Recognition of a NIPSNAP Domain Surface by an Antibody Fv

An arginine marks the center of this site. It stands on a helix of the target, with two glutamates and a glutamine within two turns and a phenylalanine beside it, so a binder meets positive charge, negative charge and greasy surface within a small area. The target is a NIPSNAP domain-containing protein from an unclassified member of the Chloroflexota; the binder is an antibody Fv. Every structure and every verdict on binding given here is computed, not measured.

Target sequence: MATAVAPERRTETTSLDDERPWTLGSVWAVDFIRVKEGQDIEYARRLADTWKKMLDEQTKQGVVLSYKILTGMPSSRDDFTHLLMIEFPNYAALDQREKFDSSVKKVFGSLENVQEMFRKRQEVREAIGSRLMREVRFKER

Starting binder, heavy and light chains: VH: QVQLQESGPGLVKPSETLSLTCAVSGHSFFGDYVLGWIRQPPGRGLEWIGSIFFGGPNLTNPSLKSRATISVDTSKNQFSLKLNSVTAADTAVYYCARNNDPDFAFAYWGQGTLVTVSS VL: DIQLTQSPSFLSASVGDRVTIICRASQGIKDYLAWYQQKPGKAPKLLIYAADKLESGVPSRFSGSGSGTEFTLTISSLQPEDFATYYCQQYKGLPFTFGQGTKVEIK

Co-folded model of the target and the binder:
Amino acid sequence: MATAVAPERRTETTSLDDERPWTLGSVWAVDFIRVKEGQDIEYARRLADTWKKMLDEQTKQGVVLSYKILTGMPSSRDDFTHLLMIEFPNYAALDQREKFDSSVKKVFGSLENVQEMFRKRQEVREAIGSRLMREVRFKER
Amino acid sequence: QVQLQESGPGLVKPSETLSLTCAVSGHSFFGDYVLGWIRQPPGRGLEWIGSIFFGGPNLTNPSLKSRATISVDTSKNQFSLKLNSVTAADTAVYYCARNNDPDFAFAYWGQGTLVTVSS
Amino acid sequence: DIQLTQSPSFLSASVGDRVTIICRASQGIKDYLAWYQQKPGKAPKLLIYAADKLESGVPSRFSGSGSGTEFTLTISSLQPEDFATYYCQQYKGLPFTFGQGTKVEIK
């Protein structure tokens, strides 16, 4: 019976997925940053001049959905003080390098300017790490 | 503990496409980093093939631009090199690498993989 | 393209010697220069970036100097593990380019 095969395609796996109390949402790129003591305002200015402008352009292009900066008291001296968070609709959005190229040109103009920005940011902060994370949302009834 | 590891076929026939993948671990692929492909023919010097510049373009060496393509697969934390229409001159050890912060100098390298172009 | 020329191409030295390697650029590259050490069968290892800054974990006997068009790598007292090939690399402009290398051999 040809139709008997279609009902058996790993419903157990699908059933387990259906029983989860949440669905998968956006992909978030999260940078963990320790801003050096006394440098919070200067770092904020630098982010407004570059990071924000890049992300605003990428939002216009439909690659980025939103972005957030969170600040707080670190749990220890070596811990992060800031989270830089970028929301993408999915992992594929991060692979669209052509759209990223135009935002780099608009904000920096040259690769040397990017290099100089990398050098200058060391004066005010240390990168602790970064992660790609997936948002989960509880299912509605 | 950033680690990079190249993978792909060690033997490619002339006129075919060389295809390599670099797996990145210890840091998220997406970030303010420059990732590159560099090659070294046996007994010869180093040649930059191309790089992915954070938040920006995938750029290749103009001498290889028409043949070389760099792509990303962010979900797997990997990036790849394809080099079309290879000849014996493309026989080399191929490295993937990542810059150090704050400079574009390449601080982290894969172990390298020899690709031989031969009939 | 920015060409880098190293001198000498080959160097014989003894343990304890002071070794000096020069890299010259075909045009000004400010301080966008790196030095790498490579042993047979191994990937290059970054020693110096920004012309004179020591990479983390690199022994202090290595030092770099120079700007613009002429750069120097110095090993103050050569050790047995320092016998290798050394490359300079510029990252001022695309394409990024490497010097032809300097092989340091045991005398």

Residues of the binder carry the prefix H: or L:, and residues of the target carry none. Numbers run sequentially along each chain as shown. The arginine is Arg119, and its neighbors include Glu112, Gln115, Glu116 and Phe118. In the starting model L:Asp31 and H:Asp103 form salt bridges with Arg119, L:Lys30 and L:Lys92 pair with Glu112, and H:Asp101 pairs with Arg121 and Arg125. H:Phe104 covers Leu111, Val114, Gln115 and Phe118, while H:Phe30 lies against Ala29, Phe88, Leu94 and Leu132. Each mutant below is compared with the parent, the best design up to that point.

1. Mutant 1 combines H:proline 102 to aspartate with L:tyrosine 32 to leucine, and the change seems to hurt predicted binding. In the parent, H:Pro102 in CDR-H3 packs against Arg119 and Gln122 and its backbone hydrogen-bonds to Gln115; the aspartate only grazes this region. L:Tyr32 in CDR-L1 contacts Glu112, Gln115 and Arg119 and hydrogen-bonds to Glu116, whereas leucine keeps Gln115 alone. H:Asp101 also loses its salt bridges. Leucine has no polar group to replace the tyrosine hydroxyl, which may contribute, but the two mutations are not separated. The starting design remains the parent.

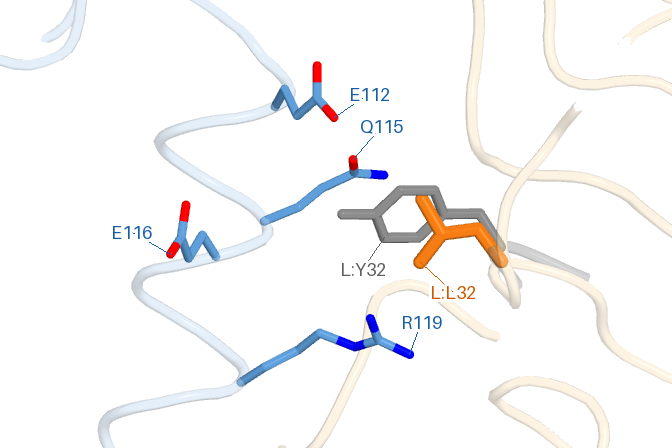
L:tyrosine 32 to leucine, with the old side chain in gray, the new one in orange and target residues Glu112, Gln115, Glu116 and Arg119 in blue. The close-ups each come from a single predicted structure, whose polar contacts are dashed; the text follows the consensus of the predictions, so the two can differ.

2. Mutant 2 carries H:serine 28 to methionine and H:phenylalanine 104 to glutamine; its predicted effect on binding is null. H:Ser28 in CDR-H1 touches Ser130, and methionine finds no lasting partner. At the tip of CDR-H3, glutamine keeps only Phe118 of the four residues that H:Phe104 covers. The contacts do not explain why so little changes, although H:Phe53 does gain Phe118. The parent stands.

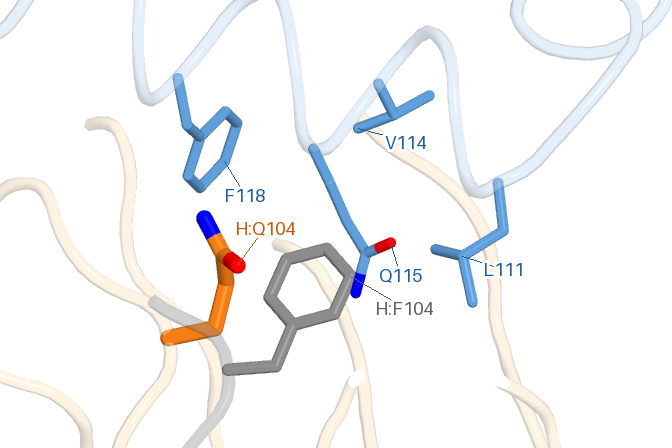
H:phenylalanine 104 to glutamine, near Leu111, Val114, Gln115 and Phe118.

3. Mutant 3 joins H:phenylalanine 30 to leucine with H:phenylalanine 104 to tyrosine, and its affinity is estimated to be lower than that of the parent. In CDR-H1, leucine still meets Ala29 and Leu132 and adds Ser130 and Arg131, but it gives up Phe88 and Leu94. Tyrosine 104 retains Gln115 and Phe118 and loses Leu111 and Val114. The smaller, non-aromatic leucine probably fills its hydrophobic pocket less well, though either mutation could be responsible. The starting design is kept.

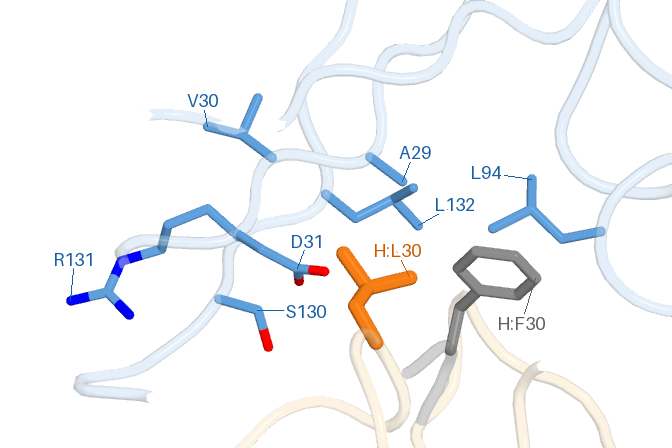
H:phenylalanine 30 to leucine, beside Ala29, Val30, Asp31, Leu94, Ser130, Arg131 and Leu132.

4. Mutant 4 pairs H:glycine 56 to leucine with H:aspartate 101 to glutamate, and predicted binding to the target is preserved. H:Gly56 in CDR-H2 makes only slight contact; leucine packs on Leu111, and its backbone hydrogen-bonds to Asp101 of the target. In CDR-H3, glutamate keeps the negative charge but loses the salt bridges to Arg121 and Arg125 and the hydrogen bond to Gln122. The new contacts at 56 may offset those losses. Neither mutation is carried forward.

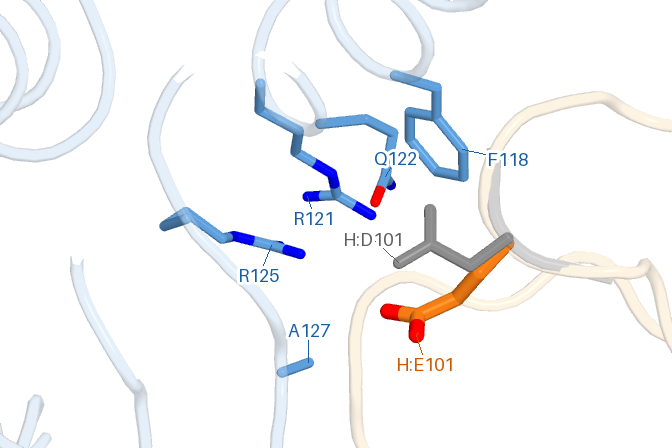
H:aspartate 101 to glutamate, with Phe118, Arg121, Gln122, Arg125 and Ala127.

5. Mutant 5 combines L:tyrosine 32 to alanine with L:alanine 50 to tryptophan. In comparison to the parent, it shows a large predicted loss of affinity for the target. Alanine 32 has no steady contact, so the packing on Glu112, Gln115 and Arg119 and the hydrogen bond to Glu116 all vanish. Tryptophan 50, in CDR-L2, does pack on Arg119, where the original alanine hardly reaches. Alanine is too small and nonpolar to do the tyrosine's work, a plausible cause that this pair cannot prove. The parent is unchanged.

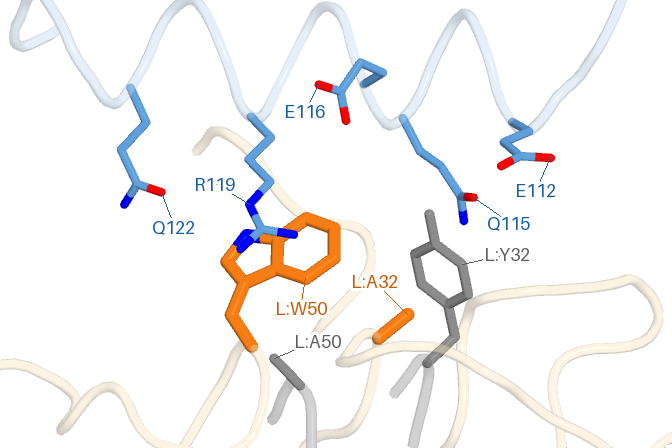
L:tyrosine 32 to alanine and L:alanine 50 to tryptophan, around Glu112, Gln115, Glu116, Arg119 and Gln122.

6. Mutant 6 carries H:isoleucine 52 to tyrosine and L:lysine 92 to histidine, a change that seems to hurt predicted binding badly. Tyrosine 52, in CDR-H2, gains packing on Arg97. In CDR-L3, L:Lys92 forms a salt bridge with Glu112, and histidine leaves only a faint touch. Histidine is shorter and often uncharged, so it is likely a poorer partner for the glutamate; the share owed to tyrosine 52 is unknown. The starting design again remains the parent.

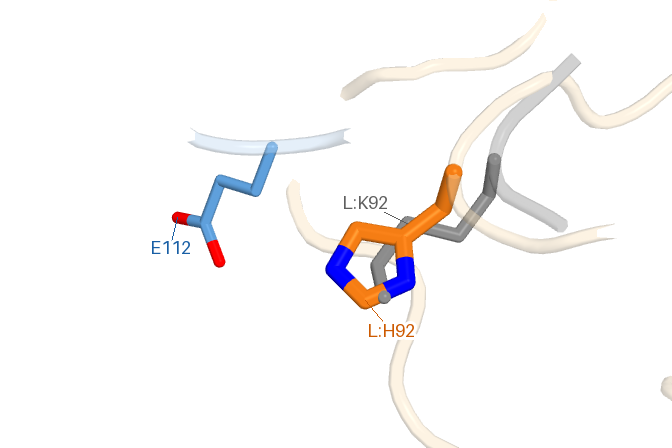
L:lysine 92 to histidine, opposite Glu112.

7. Mutant 7 joins two CDR-H2 mutations, H:glycine 55 to arginine and H:proline 57 to glycine, and their combined effect on binding is predicted to be favorable. H:Gly55 has only glancing contacts. Arginine forms a salt bridge with Asp31 of the target and packs on Phe100. Glycine 57 gives up the proline's packing on Asp101. The new pairing of opposite charges is a reasonable source of the gain, though the mutations are not tested apart. Both are carried forward in the new parent.

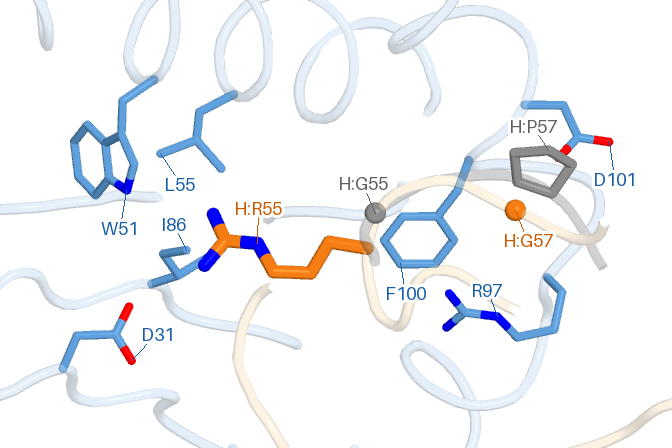
H:glycine 55 to arginine and H:proline 57 to glycine, among Asp31, Trp51, Leu55, Ile86, Arg97, Phe100 and Asp101.

8. Mutant 8 combines H:phenylalanine 104 to threonine with L:aspartate 31 to tryptophan, and its affinity is estimated to be lower than that of the parent. Threonine hydrogen-bonds to Gln115 and still packs on Phe118, but it loses Leu111 and Val114. Tryptophan 31, in CDR-L1, packs on Arg119 without the salt bridge that aspartate makes. Loss of hydrophobic cover and loss of charge pairing are both possible causes. Mutant 7 stays the parent.

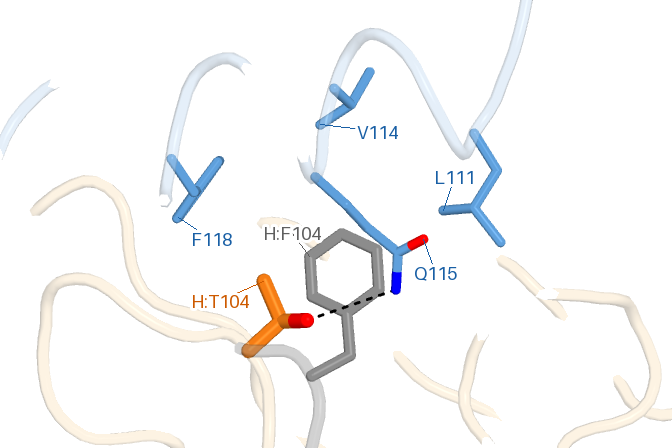
H:phenylalanine 104 to threonine, near Leu111, Val114, Gln115 and Phe118.

9. Mutant 9 carries H:glycine 56 to isoleucine and L:tyrosine 91 to threonine, and predicted binding is preserved. Isoleucine packs on Val104 and Phe118, where glycine offers little. Threonine 91, in CDR-L3, hydrogen-bonds to Gln115, which the tyrosine only brushes. Meanwhile H:Asp32 loses a backbone hydrogen bond to Arg121, and H:Asp103 loses packing on Arg119. Gains and losses may cancel. The parent is retained.

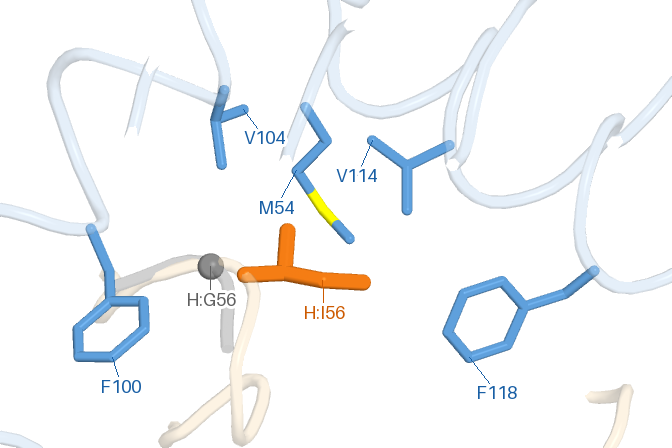
H:glycine 56 to isoleucine, facing Met54, Phe100, Val104, Val114 and Phe118.

10. Mutant 10 pairs H:phenylalanine 54 to proline with H:proline 102 to aspartate. In comparison to the parent, it shows a predicted gain in affinity for the target. Proline 54 keeps the backbone hydrogen bond to Arg97, and aspartate 102 keeps the packing on Gln122. Elsewhere H:Phe30 gains Phe100, but H:Asp101 loses its salt bridge to Arg121. These contacts do not clearly explain the gain. Aspartate 102 also appears in mutant 1, which is predicted to be worse than its own parent, so its effect may depend on what accompanies it. Both mutations join the parent.

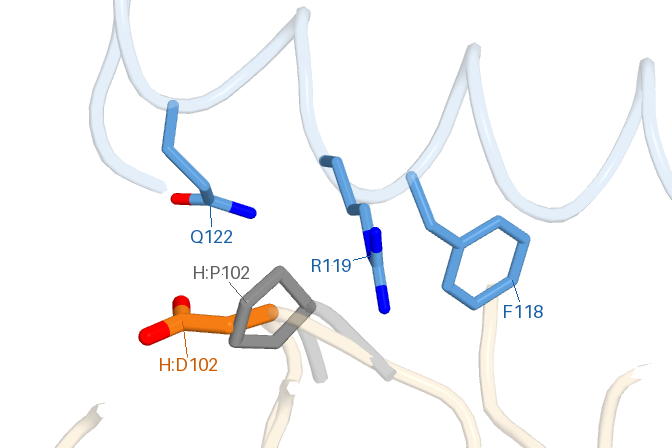
H:proline 102 to aspartate, with Phe118, Arg119 and Gln122.

11. Mutant 11 combines L:aspartate 31 to histidine with L:tyrosine 91 to phenylalanine, and the change seems to do nothing to predicted binding. Histidine replaces the salt bridge to Arg119 with packing and with hydrogen bonds to Arg119 and Glu116. The backbone of phenylalanine 91 hydrogen-bonds to Gln115. H:Asp103 loses its salt bridge to Arg119, while H:Asp101 gains pairings with Arg121 and Arg125. The histidine's remaining polar contacts may soften the loss of charge. Mutant 10 remains the parent.

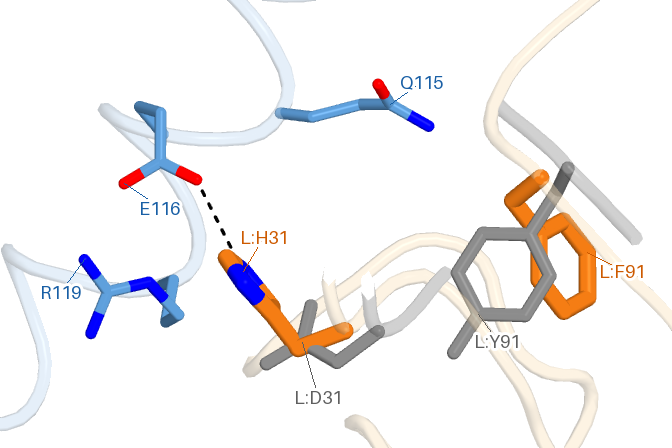
L:aspartate 31 to histidine and L:tyrosine 91 to phenylalanine, beside Gln115, Glu116 and Arg119.

12. Mutant 12 joins H:phenylalanine 104 to asparagine with L:aspartate 31 to leucine; its effect on binding is predicted to be strongly unfavorable. Asparagine merely grazes Gln115 and Arg119, leaving Leu111, Val114 and Phe118 without the phenylalanine. Leucine 31 has no steady contact at all. A small polar side chain suits the greasy patch poorly, and an uncharged one cannot pair with Arg119; either could dominate. Neither mutation is kept.

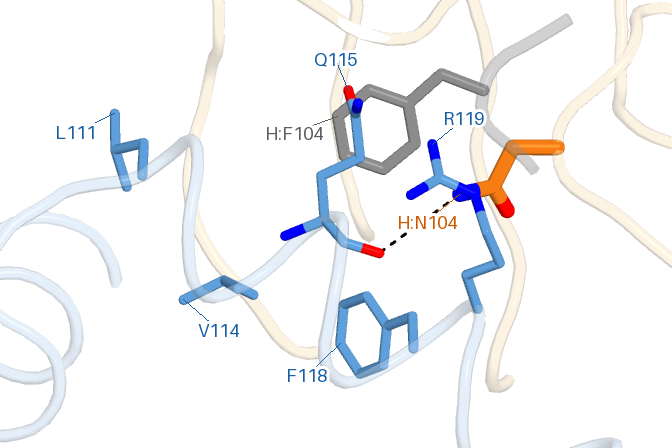
H:phenylalanine 104 to asparagine, near Leu111, Val114, Gln115, Phe118 and Arg119.

13. Mutant 13 carries H:aspartate 101 to tyrosine and L:leucine 94 to arginine, and its affinity is estimated to be far lower than that of the parent. Tyrosine 101 packs on Ala127 but loses the backbone hydrogen bond to Gln122. In CDR-L3, L:Leu94 packs on Leu111, and arginine finds no lasting partner. A charged side chain is a likely mismatch for Leu111, though the tyrosine may share the blame. The parent stands.

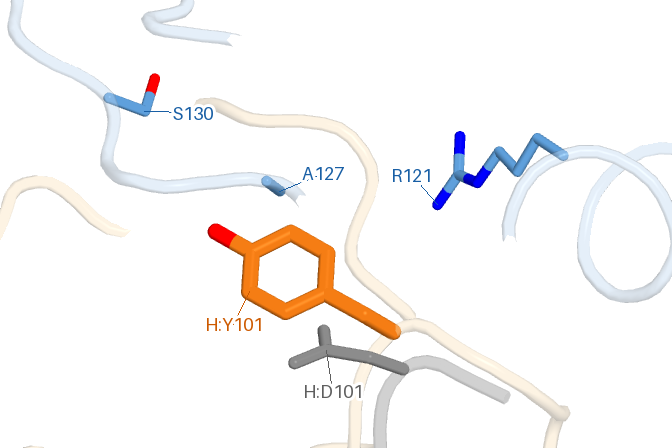
H:aspartate 101 to tyrosine, with Arg121, Ala127 and Ser130.

14. Mutant 14 combines H:glycine 56 to leucine with H:aspartate 102 to serine, and predicted binding to the target is improved. Leucine packs on Met54, Ser103, Val104, Phe108 and Val114. Serine keeps Gln122, and its backbone hydrogen-bonds to Gln115 and Arg119. H:Arg55 also gains Met54. Burying a hydrophobic side chain in a mostly hydrophobic pocket probably helps, but leucine 56 brings no gain in mutant 4, so serine or the altered surroundings may matter too. Both mutations enter the parent.

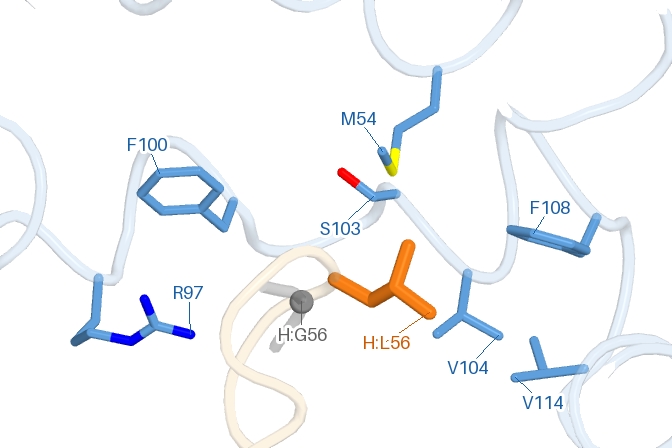
H:glycine 56 to leucine, among Met54, Arg97, Phe100, Ser103, Val104, Phe108 and Val114.

15. Mutant 15 pairs H:aspartate 101 to serine with H:phenylalanine 104 to glutamine. In comparison to the parent, it shows no predicted change in affinity for the target. Serine keeps a backbone hydrogen bond to Gln122 but loses the salt bridges to Arg121 and Arg125. Glutamine barely meets Gln115 and Phe118. Such losses would suggest a weaker binder, and the contacts do not explain why none is predicted. Mutant 14 remains the parent.

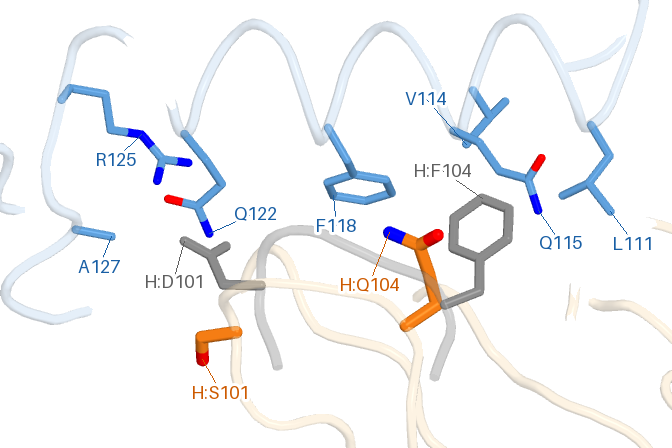
H:aspartate 101 to serine and H:phenylalanine 104 to glutamine, around Leu111, Val114, Gln115, Phe118, Gln122, Arg125 and Ala127.

16. Mutant 16 carries H:serine 28 to tyrosine and H:leucine 56 to aspartate, a change that seems to hurt predicted binding. Tyrosine 28 loses the backbone hydrogen bond to Ser130 and the packing on Arg131. Aspartate 56 keeps Val104 but leaves Met54, Ser103, Phe108 and Val114. H:Phe30 also loses Ala29, Phe88 and Leu94. A charged side chain probably fits the pocket around 56 poorly, yet tyrosine 28 may contribute. The parent is unchanged.

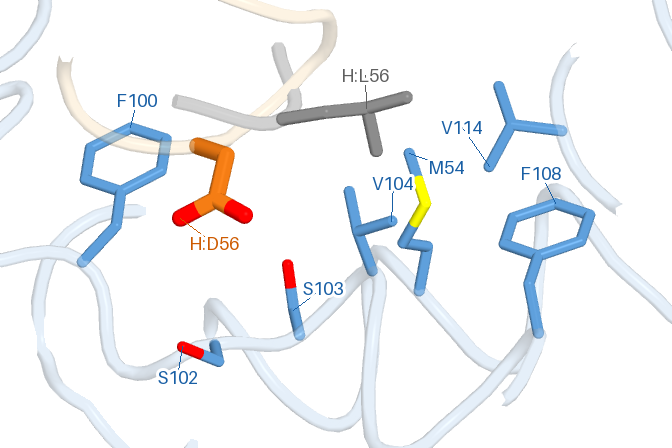
H:leucine 56 to aspartate, facing Met54, Phe100, Ser102, Ser103, Val104, Phe108 and Val114.

The best design overall is mutant 14, predicted to bind far better than the starting design. It differs from the start by H:phenylalanine 54 to proline, H:glycine 55 to arginine, H:glycine 56 to leucine, H:proline 57 to glycine and H:proline 102 to serine.

Final binder, heavy and light chains: VH: QVQLQESGPGLVKPSETLSLTCAVSGHSFFGDYVLGWIRQPPGRGLEWIGSIFPRLGNLTNPSLKSRATISVDTSKNQFSLKLNSVTAADTAVYYCARNNDSDFAFAYWGQGTLVTVSS VL: DIQLTQSPSFLSASVGDRVTIICRASQGIKDYLAWYQQKPGKAPKLLIYAADKLESGVPSRFSGSGSGTEFTLTISSLQPEDFATYYCQQYKGLPFTFGQGTKVEIK

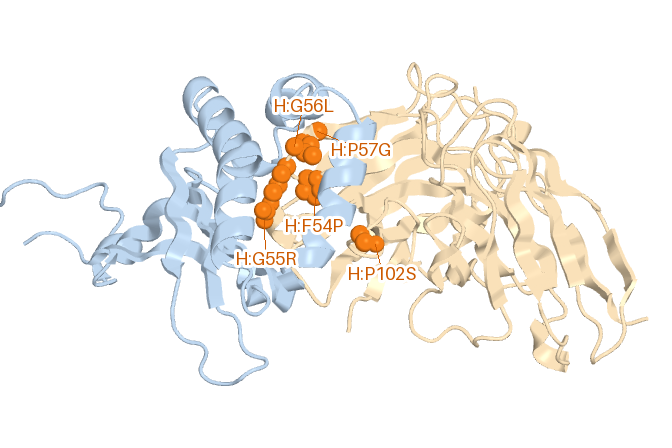
The whole final complex, with the target in pale blue, the binder in pale orange and the side chains that differ from the start as orange spheres.

What this target wants from a binder, so far as the predictions show, is hydrophobic cover flanked by matched charges. In CDR-H2 they favor an arginine at H:55, facing Asp31, and a leucine at H:56, in the pocket lined by Met54, Val104, Phe108 and Val114; aspartate at H:56 appears only in a weaker pair. In CDR-H1 and CDR-H3 they favor keeping the aromatic rings of H:Phe30 and H:Phe104. Position H:104 is not absolute: glutamine is tolerated twice, while tyrosine, threonine and asparagine all occur in losing pairs.

On the light chain, the predictions favor tyrosine at L:32, lysine at L:92 opposite Glu112, and leucine at L:94 against Leu111. Aspartate suits L:31 beside Arg119; histidine is tolerated there, whereas tryptophan and leucine fall in losing pairs. At H:101, glutamate and serine are tolerated, and tyrosine appears in a much weaker pair. Serine at H:102 belongs to the best design, though its own share is unproven. The things to avoid are charge against the greasy pockets and small or uncharged replacements at L:32 and L:92. Because every mutant changes two positions at once, these remain preferences to test one at a time.